Designing a minibinder against the copper chaperone PCu(A)C

Our target was PCu(A)C, a copper chaperone from Pseudomonadota. The site combined strand residues, including R38, A48, Y50, H104 and M106, with loops around A41 to R45, P100 and G101, and A140 to P144.

The target sequence was: MRRAVFLGLWATAGAMALGALGGCSAKPELSTEEGWVRLAAVPGRPAAAYFVIHGGPKPLDLIGVSSDVAITSEMHEGGMAMKKVDSVPIPAGATVAFEPGGRHVMLYDMNQGVKPGRILSLLLTFSDGTRLRQGARVIAAGDPAPGK

The 69-residue starting binder was: QNKSVEEILKRAELLVEEYKEFGSKISEKEIKDFYKVLKERGYNAISKEEFITKFKNILEDHPEVYKIQ

Computed backbone of the complex, before any changes:
């Protein structure tokens, strides 16, 4: 009779770990995480922003990334292309990272008062008009990326 | 806080990697400006002249990011 009590906690934890309470909709939610900004190395250079996007239930394009502390921004493709892009495809349920050595967002003419340790807000705009805000930790140029 | 010469040079090497990522070149003026930024952050274990010399030695292995003025 008491066997179910101990297995019950394990079973409920297991069901919770399998997302049972989430209804197993299997529908991914459009979301972002792991935002950070590396300040310009010297005056006149742009800052760089990074984050991760988790695609939602339908494919979308990321069409803009901005911040209220930068005048303009550009998305850049990483790798050998190393060029400005107007959009980044976000397949349904996919994970798309903006990370060192890959895609990044250049932030131009950033407010001079932004210092390492501050949290910025990045605004991500998608092709269907959805807008997400992602908090972004600021680090200095030449500093190690967060989470290393 | 570790603000040794080794940590200063690590930041110089990381800056080179950042410029490589962006396809950008660093000028001699920018090397001097970066030293000033590091010094203002308390990274002052090395002189300006020694920093410039050591940074240029690093850049010898990374000609794609070095701009001769």
């Amino acid at each position: 009779m008491r066997r179910a009590v101990f297995l019950g906690l394990w079973a409920t934890a297991g069901a919770m770990a399998l997302g049972a309470l989430g209804g197993c909709s299997a529908k991914p939610e459009l979301s972002t995480e792991e935002g950070w900004v590396r300040l310009a190395a010297v005056p006149g250079r742009p800052a760089a922003a990074y984050f991760v996007i988790h695609g939602g239930p339908k494919p979308l394009d990321l069409i803009g990334v901005s911040s209220d502390v930068a005048i303009t921004s550009e998305m850049h493709e990483g790798g050998m292309a190393m060029k400005k892009v107007d959009s980044v495809p976000i397949p349904a349920g996919a994970t798309v990272a903006f990370e060192p050595g890959g895609r990044h967002v250049m932030l131009y003419d950033m407010n001079q008062g932004v210092k390492p340790g501050r949290i910025l807000s990045l605004l991500l705009t998608f092709s269907d008009g959805t807008r997400l805000r992602q908090g972004a930790r600021v680090i200095a140029a030449g500093d190690p990326a967060p989470g290393k | 806080q570790n603000k040794s010469v080794e940590e200063i040079l690590k930041r110089a090497e990381l800056l080179v990697e950042e410029y490589k990522e962006f396809g950008s070149k660093i000028s001699e003026k920018e090397i001097k400006d970066f030293y000033k930024v590091l010094k203002e952050r308390g990274y002052n274990a090395i002189s300006k002249e020694e920093f410039i010399t050591k940074f240029k030695n690093i850049l010898e292995d990374h000609p794609e990011v070095y701009k001769i003025q």

The binder faced the site mainly with two helices, and each mutation was made on the best design so far, which we will call the reference. All structures and binding effects here were computed by a model, and none was measured in an experiment.

We began with D33N, on the binder's second helix, where the aspartate rested against target V42. Predicted binding improved, and this became the reference. The asparagine kept that contact, while binder L15 gained target A141, binder F34 gained G142, and binder Y19 and K25 lost interactions with R45. Removing a charge beside a hydrophobic residue may have helped the helices settle.

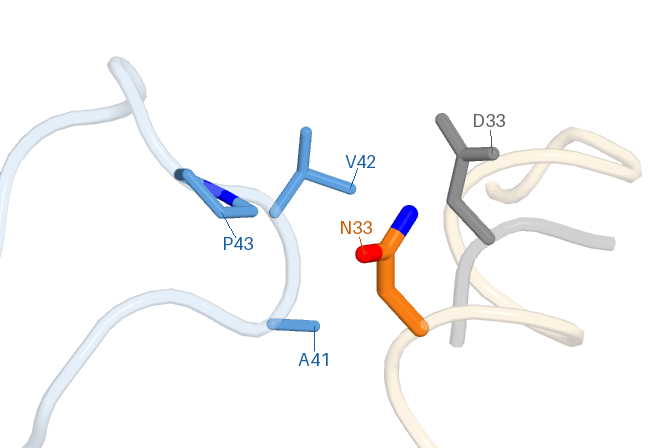
D33N beside target A41, V42 and P43, with the old side chain gray, the new one orange and target residues blue. Only one of the repeated predictions is pictured each time, with dashes for its possible hydrogen bonds; the discussion ignores those that don't recur across predictions.

Round two was R41F, also on the second helix, replacing an arginine that formed a salt bridge with target D143. Predicted binding was essentially unchanged, and the reference stayed. The binder adopted a different pose, however, with the phenylalanine against target P43 and G44, so this said little about the salt bridge's value in the original arrangement.

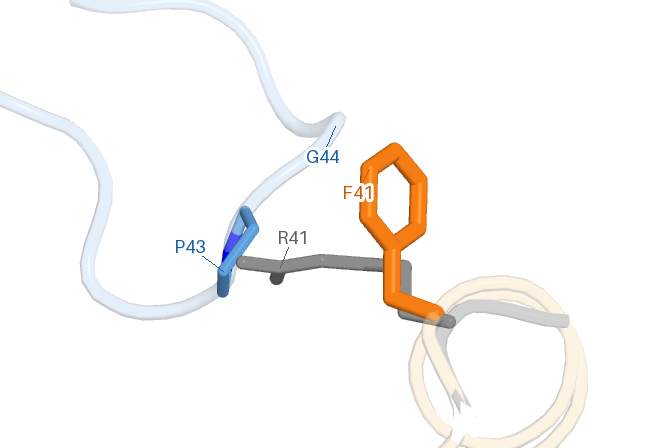
R41F near target P43 and G44, with the old binder laid onto the new pose.

Next came L15F, on the first helix, where the leucine touched target A41 and A141. The variant outperformed the reference in silico and replaced it. The ring kept both contacts, and binder N33, F34 and V37 all gained target A41, although binder E18 lost A141. The larger side chain probably completed a hydrophobic cluster around these small alanines.

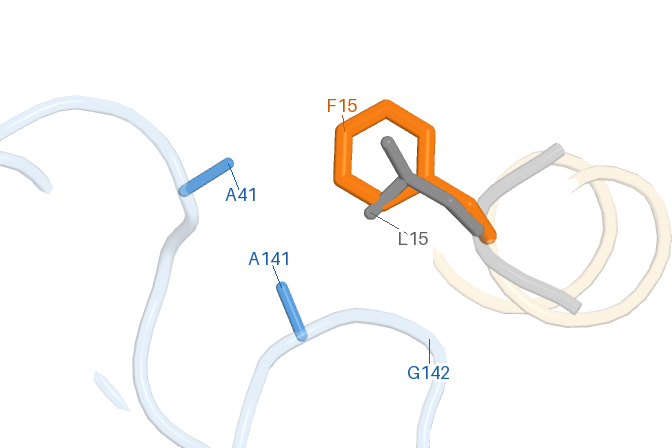
L15F with target A41, A141 and G142.

In round four, R11E changed a first-helix arginine that lay against target G142 and paired with D143. Predicted binding was far weaker, and the model could not place the binder reliably. The likely cause was an attraction to D143 turning into repulsion.

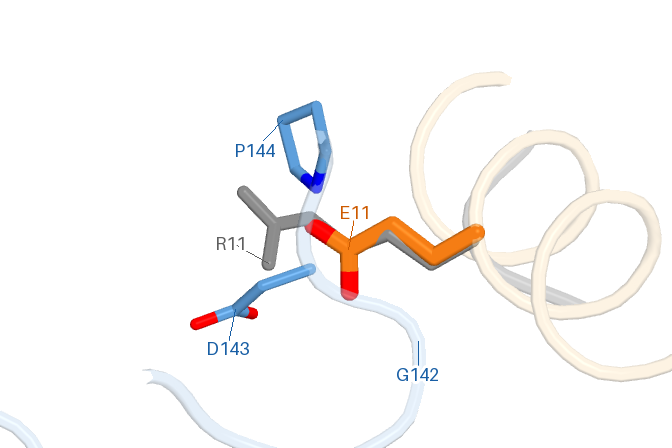
R11E laid onto the earlier pose, by target G142, D143 and P144.

Round five tried L14I, at a first-helix leucine touching target G142 and P144. This design was predicted to bind better and became the reference, now carrying D33N/L14I/L15F. Isoleucine kept both neighbors and added D143, while binder E18 lost its hydrogen bond to the G142 backbone. Branching closer to the main chain may have fitted this loop more snugly.

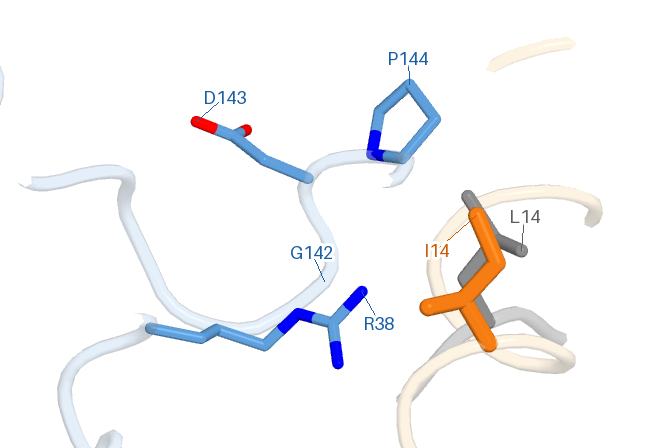
L14I among target R38, G142, D143 and P144.

I14Q then put an amide where that isoleucine met target G142, D143 and P144. The variant was far inferior by the score, and no dependable pose emerged. A flexible polar side chain was presumably a poor substitute for compact hydrophobic contact with the loop.

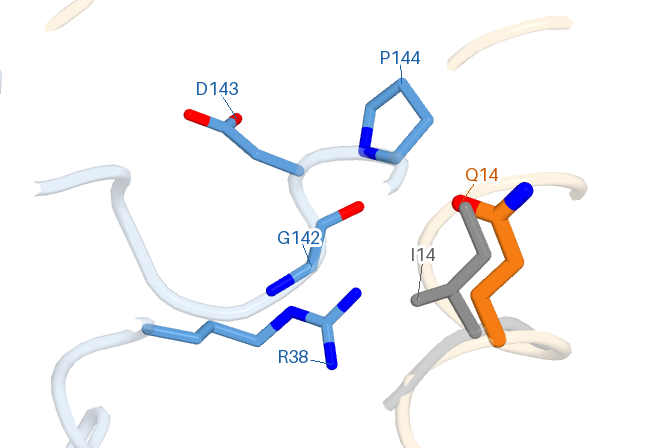
I14Q laid onto the earlier pose, near target R38, G142, D143 and P144.

Round seven was R41Q. By now the binder's arginine touched target A140 as well as pairing with D143. Predicted binding stayed about level, so we kept the arginine. Glutamine gave up A140 but hydrogen-bonded to D143, suggesting that a neutral polar partner could stand in for the charge.

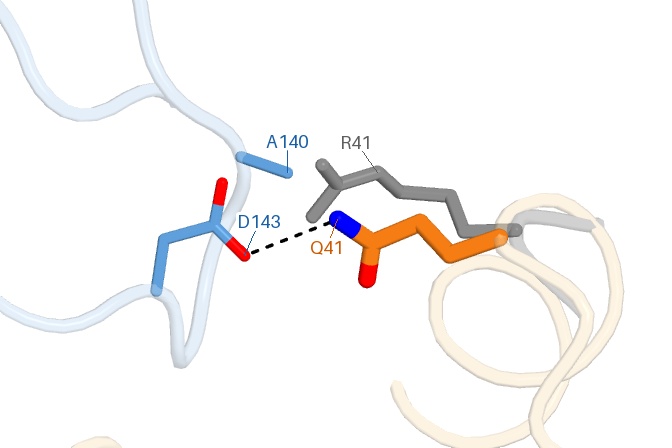
R41Q with target A140 and D143.

E21D shortened a first-helix glutamate that lay against target P100 and G101 and hydrogen-bonded to the G101 backbone. It underperformed in silico and was dropped. Yet the aspartate kept P100 and that hydrogen bond, and added hydrogen bonds with target Y50 and H104. Elsewhere, binder F22 traded H104 for A40, binder E18 gained P100, and binder F34 lost A41. The shorter side chain may have pulled the binder slightly out of place, but the contacts offered no clear explanation.

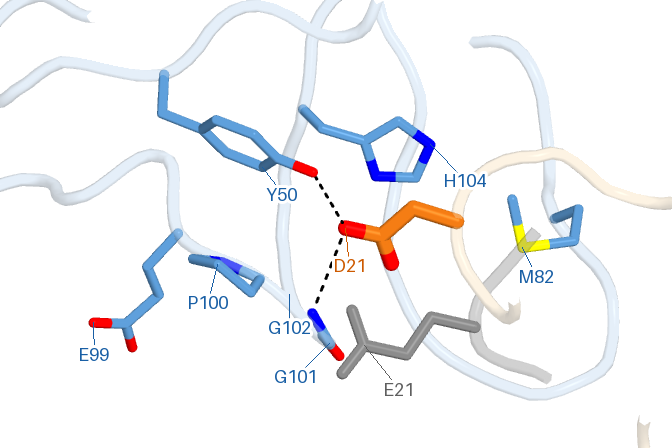
E21D among target Y50, P100, G101 and H104.

Round nine returned to R41F, now on the reference carrying D33N/L14I/L15F, whose arginine contacted target A140 and D143. This time predicted binding was greatly reduced, and the binder's placement was uncertain. Unlike glutamine, phenylalanine could offer D143 no hydrogen bond. The different pose seen in round two may no longer have been available, a reminder that a mutation's effect can depend on its background.

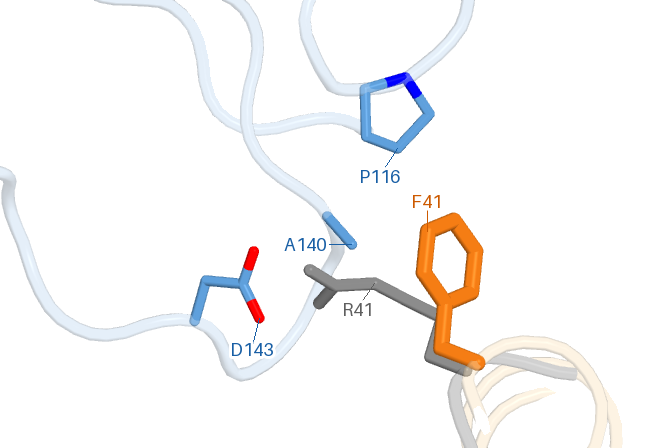
R41F laid onto the earlier pose, near target P116, A140 and D143.

Round ten, F34S, replaced a second-helix ring that touched target A41, A141 and G142. The design was predicted to bind much worse. Serine made no lasting contact with the target, binder K29 and E30 lost V42, and binder N33 lost A41. New contacts from the first helix did not compensate. The ring had probably anchored the second helix against these loops.

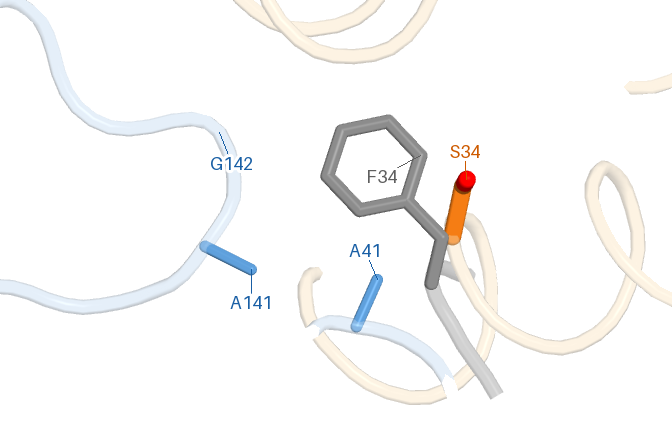
F34S facing target A41, A141 and G142.

F22Y added a hydroxyl to the first-helix ring lying on target A48, H104 and M106. It made no appreciable difference to predicted binding and was not kept. Tyrosine held the same contacts, and hydrogen bonds appeared from binder E18 to the G142 backbone and from binder E21 to Y50. The strand surface apparently had room for the hydroxyl without rewarding it.

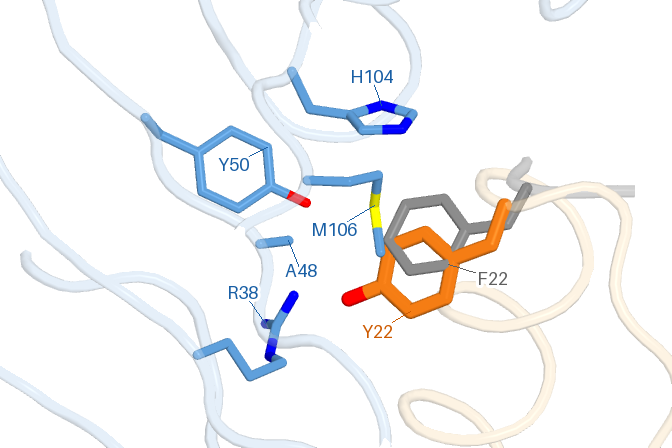
F22Y over target R38, A48, Y50, H104 and M106.

In round twelve, I14D introduced a carboxylate where isoleucine touched target G142, D143 and P144. The variant underperformed badly in silico. The binder shifted to another pose, with the aspartate against target A41 and A141. As with glutamine, hydrophobic contact was probably lost, and here repulsion from D143 may have added to the cost.

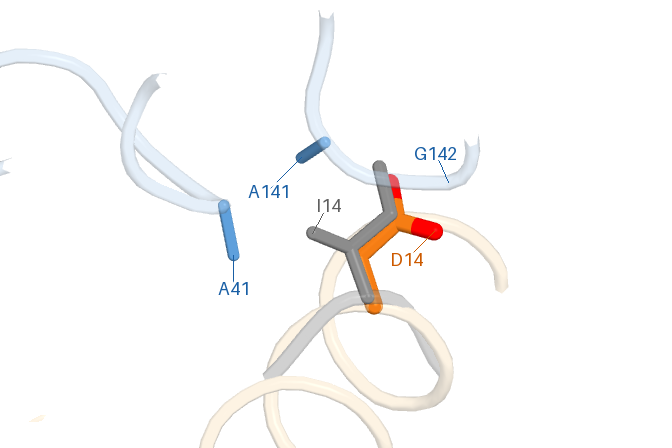
I14D by target A41, A141 and G142, with the old binder laid onto the new pose.

F34H exchanged the phenylalanine against target A41, A141 and G142 for a smaller, polar ring. Predicted binding was much weaker, and the model found no convincing arrangement for the complex. Taken with serine, this suggested that the position needed hydrophobic bulk, and that aromaticity alone was not enough.

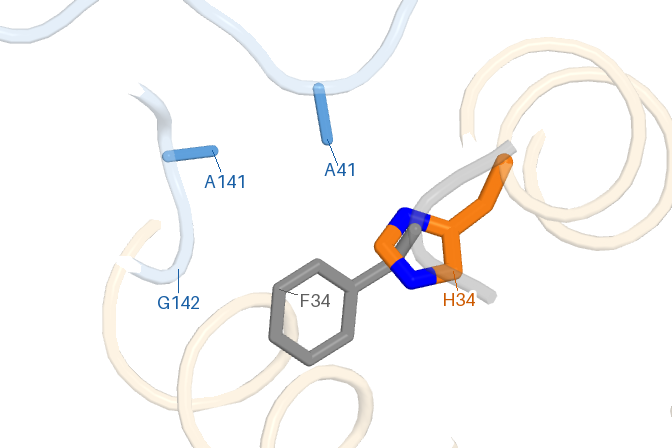
F34H laid onto the earlier pose, beside target A41, A141 and G142.

Round fourteen was K29R, at a second-helix lysine that touched target V42 and sat near the positive charge of R45. The two designs were comparable by the score, and lysine stayed. Arginine preserved both the contact and the like-charge pairing, which probably explained why so little changed.

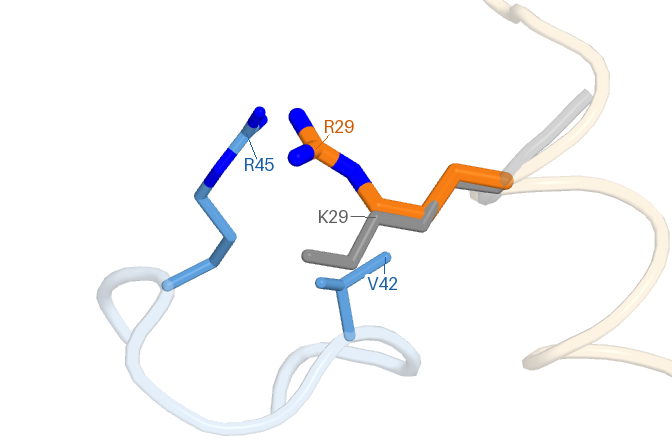
K29R next to target V42 and R45.

E21L replaced the glutamate that touched target P100 and G101 and hydrogen-bonded to the G101 backbone. Predicted binding held steady, and so did the reference. Leucine retained both neighbors without the hydrogen bond. Set beside aspartate, this hinted that fit against the loop mattered more than charge or hydrogen bonding.

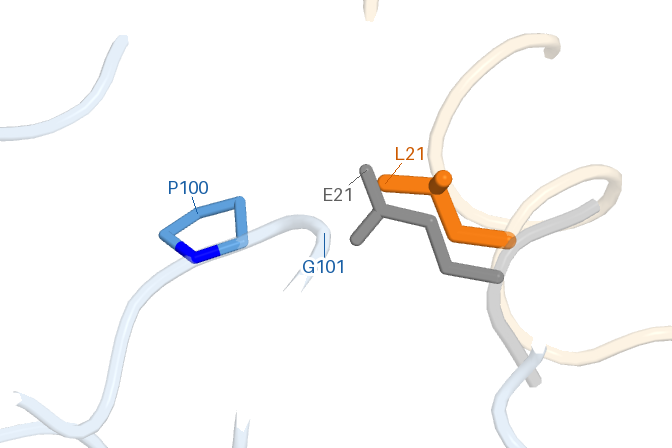
E21L against target P100 and G101.

Round sixteen, F22Q, removed the ring from target A48, H104 and M106. The variant performed about as well as the reference in silico and was not adopted. Glutamine touched only M106. Binder E21 traded P100 for a hydrogen bond to Y50, binder E18 regained its bond to the G142 backbone, and binder K29 and E30 lost their charge interactions with R45. These changes may have balanced out, but the ring seemed dispensable.

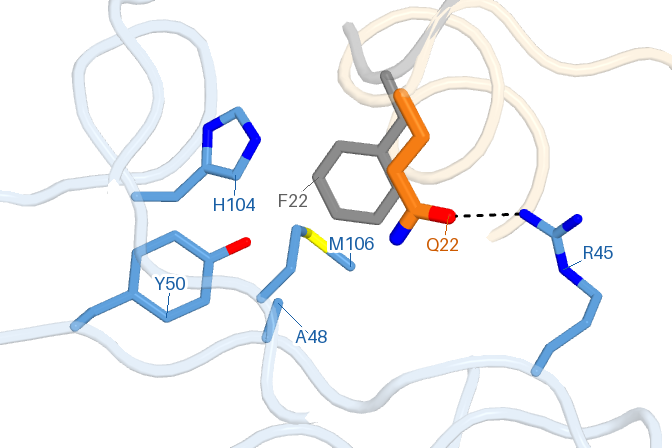
F22Q near target R45, A48, Y50, H104 and M106.

The best design overall was therefore D33N/L14I/L15F. It was predicted to bind far better than the starting binder, with a confidently modelled interface.

Its sequence was: QNKSVEEILKRAEIFVEEYKEFGSKISEKEIKNFYKVLKERGYNAISKEEFITKFKNILEDHPEVYKIQ

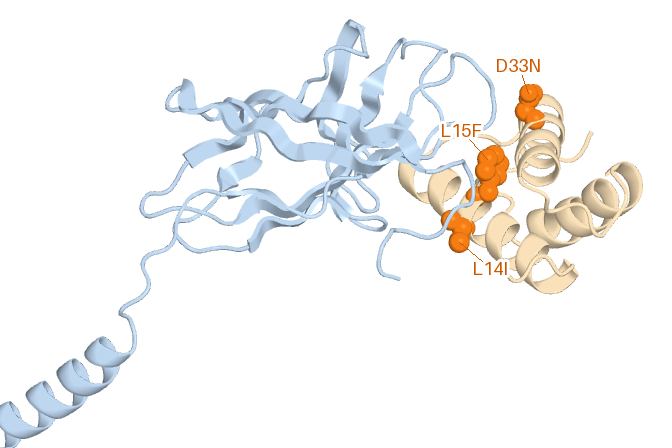
The final complex, with the target pale blue, the binder pale orange and the mutated side chains as orange spheres.

So what did this target want? The predictions favored hydrophobic side chains against its A41 and A141 to P144 loops: isoleucine at binder position 14 and phenylalanines at 15 and 34. They favored arginine at binder 11 and arginine or glutamine at binder 41, both facing target D143, and asparagine over aspartate at binder 33, beside target V42. Binder E18 and E30 formed salt bridges with target R38 and R45, but neither was mutated, so their importance remained untested.

Binder positions 21, 22 and 29 were more forgiving, accepting glutamate or leucine, a ring or glutamine, and lysine or arginine, respectively. The predictions argued against acidic residues at 11 or 14, near target D143, against polar replacements at 14 or 34, against aspartate at 21, and against phenylalanine at 41 in the refined interface.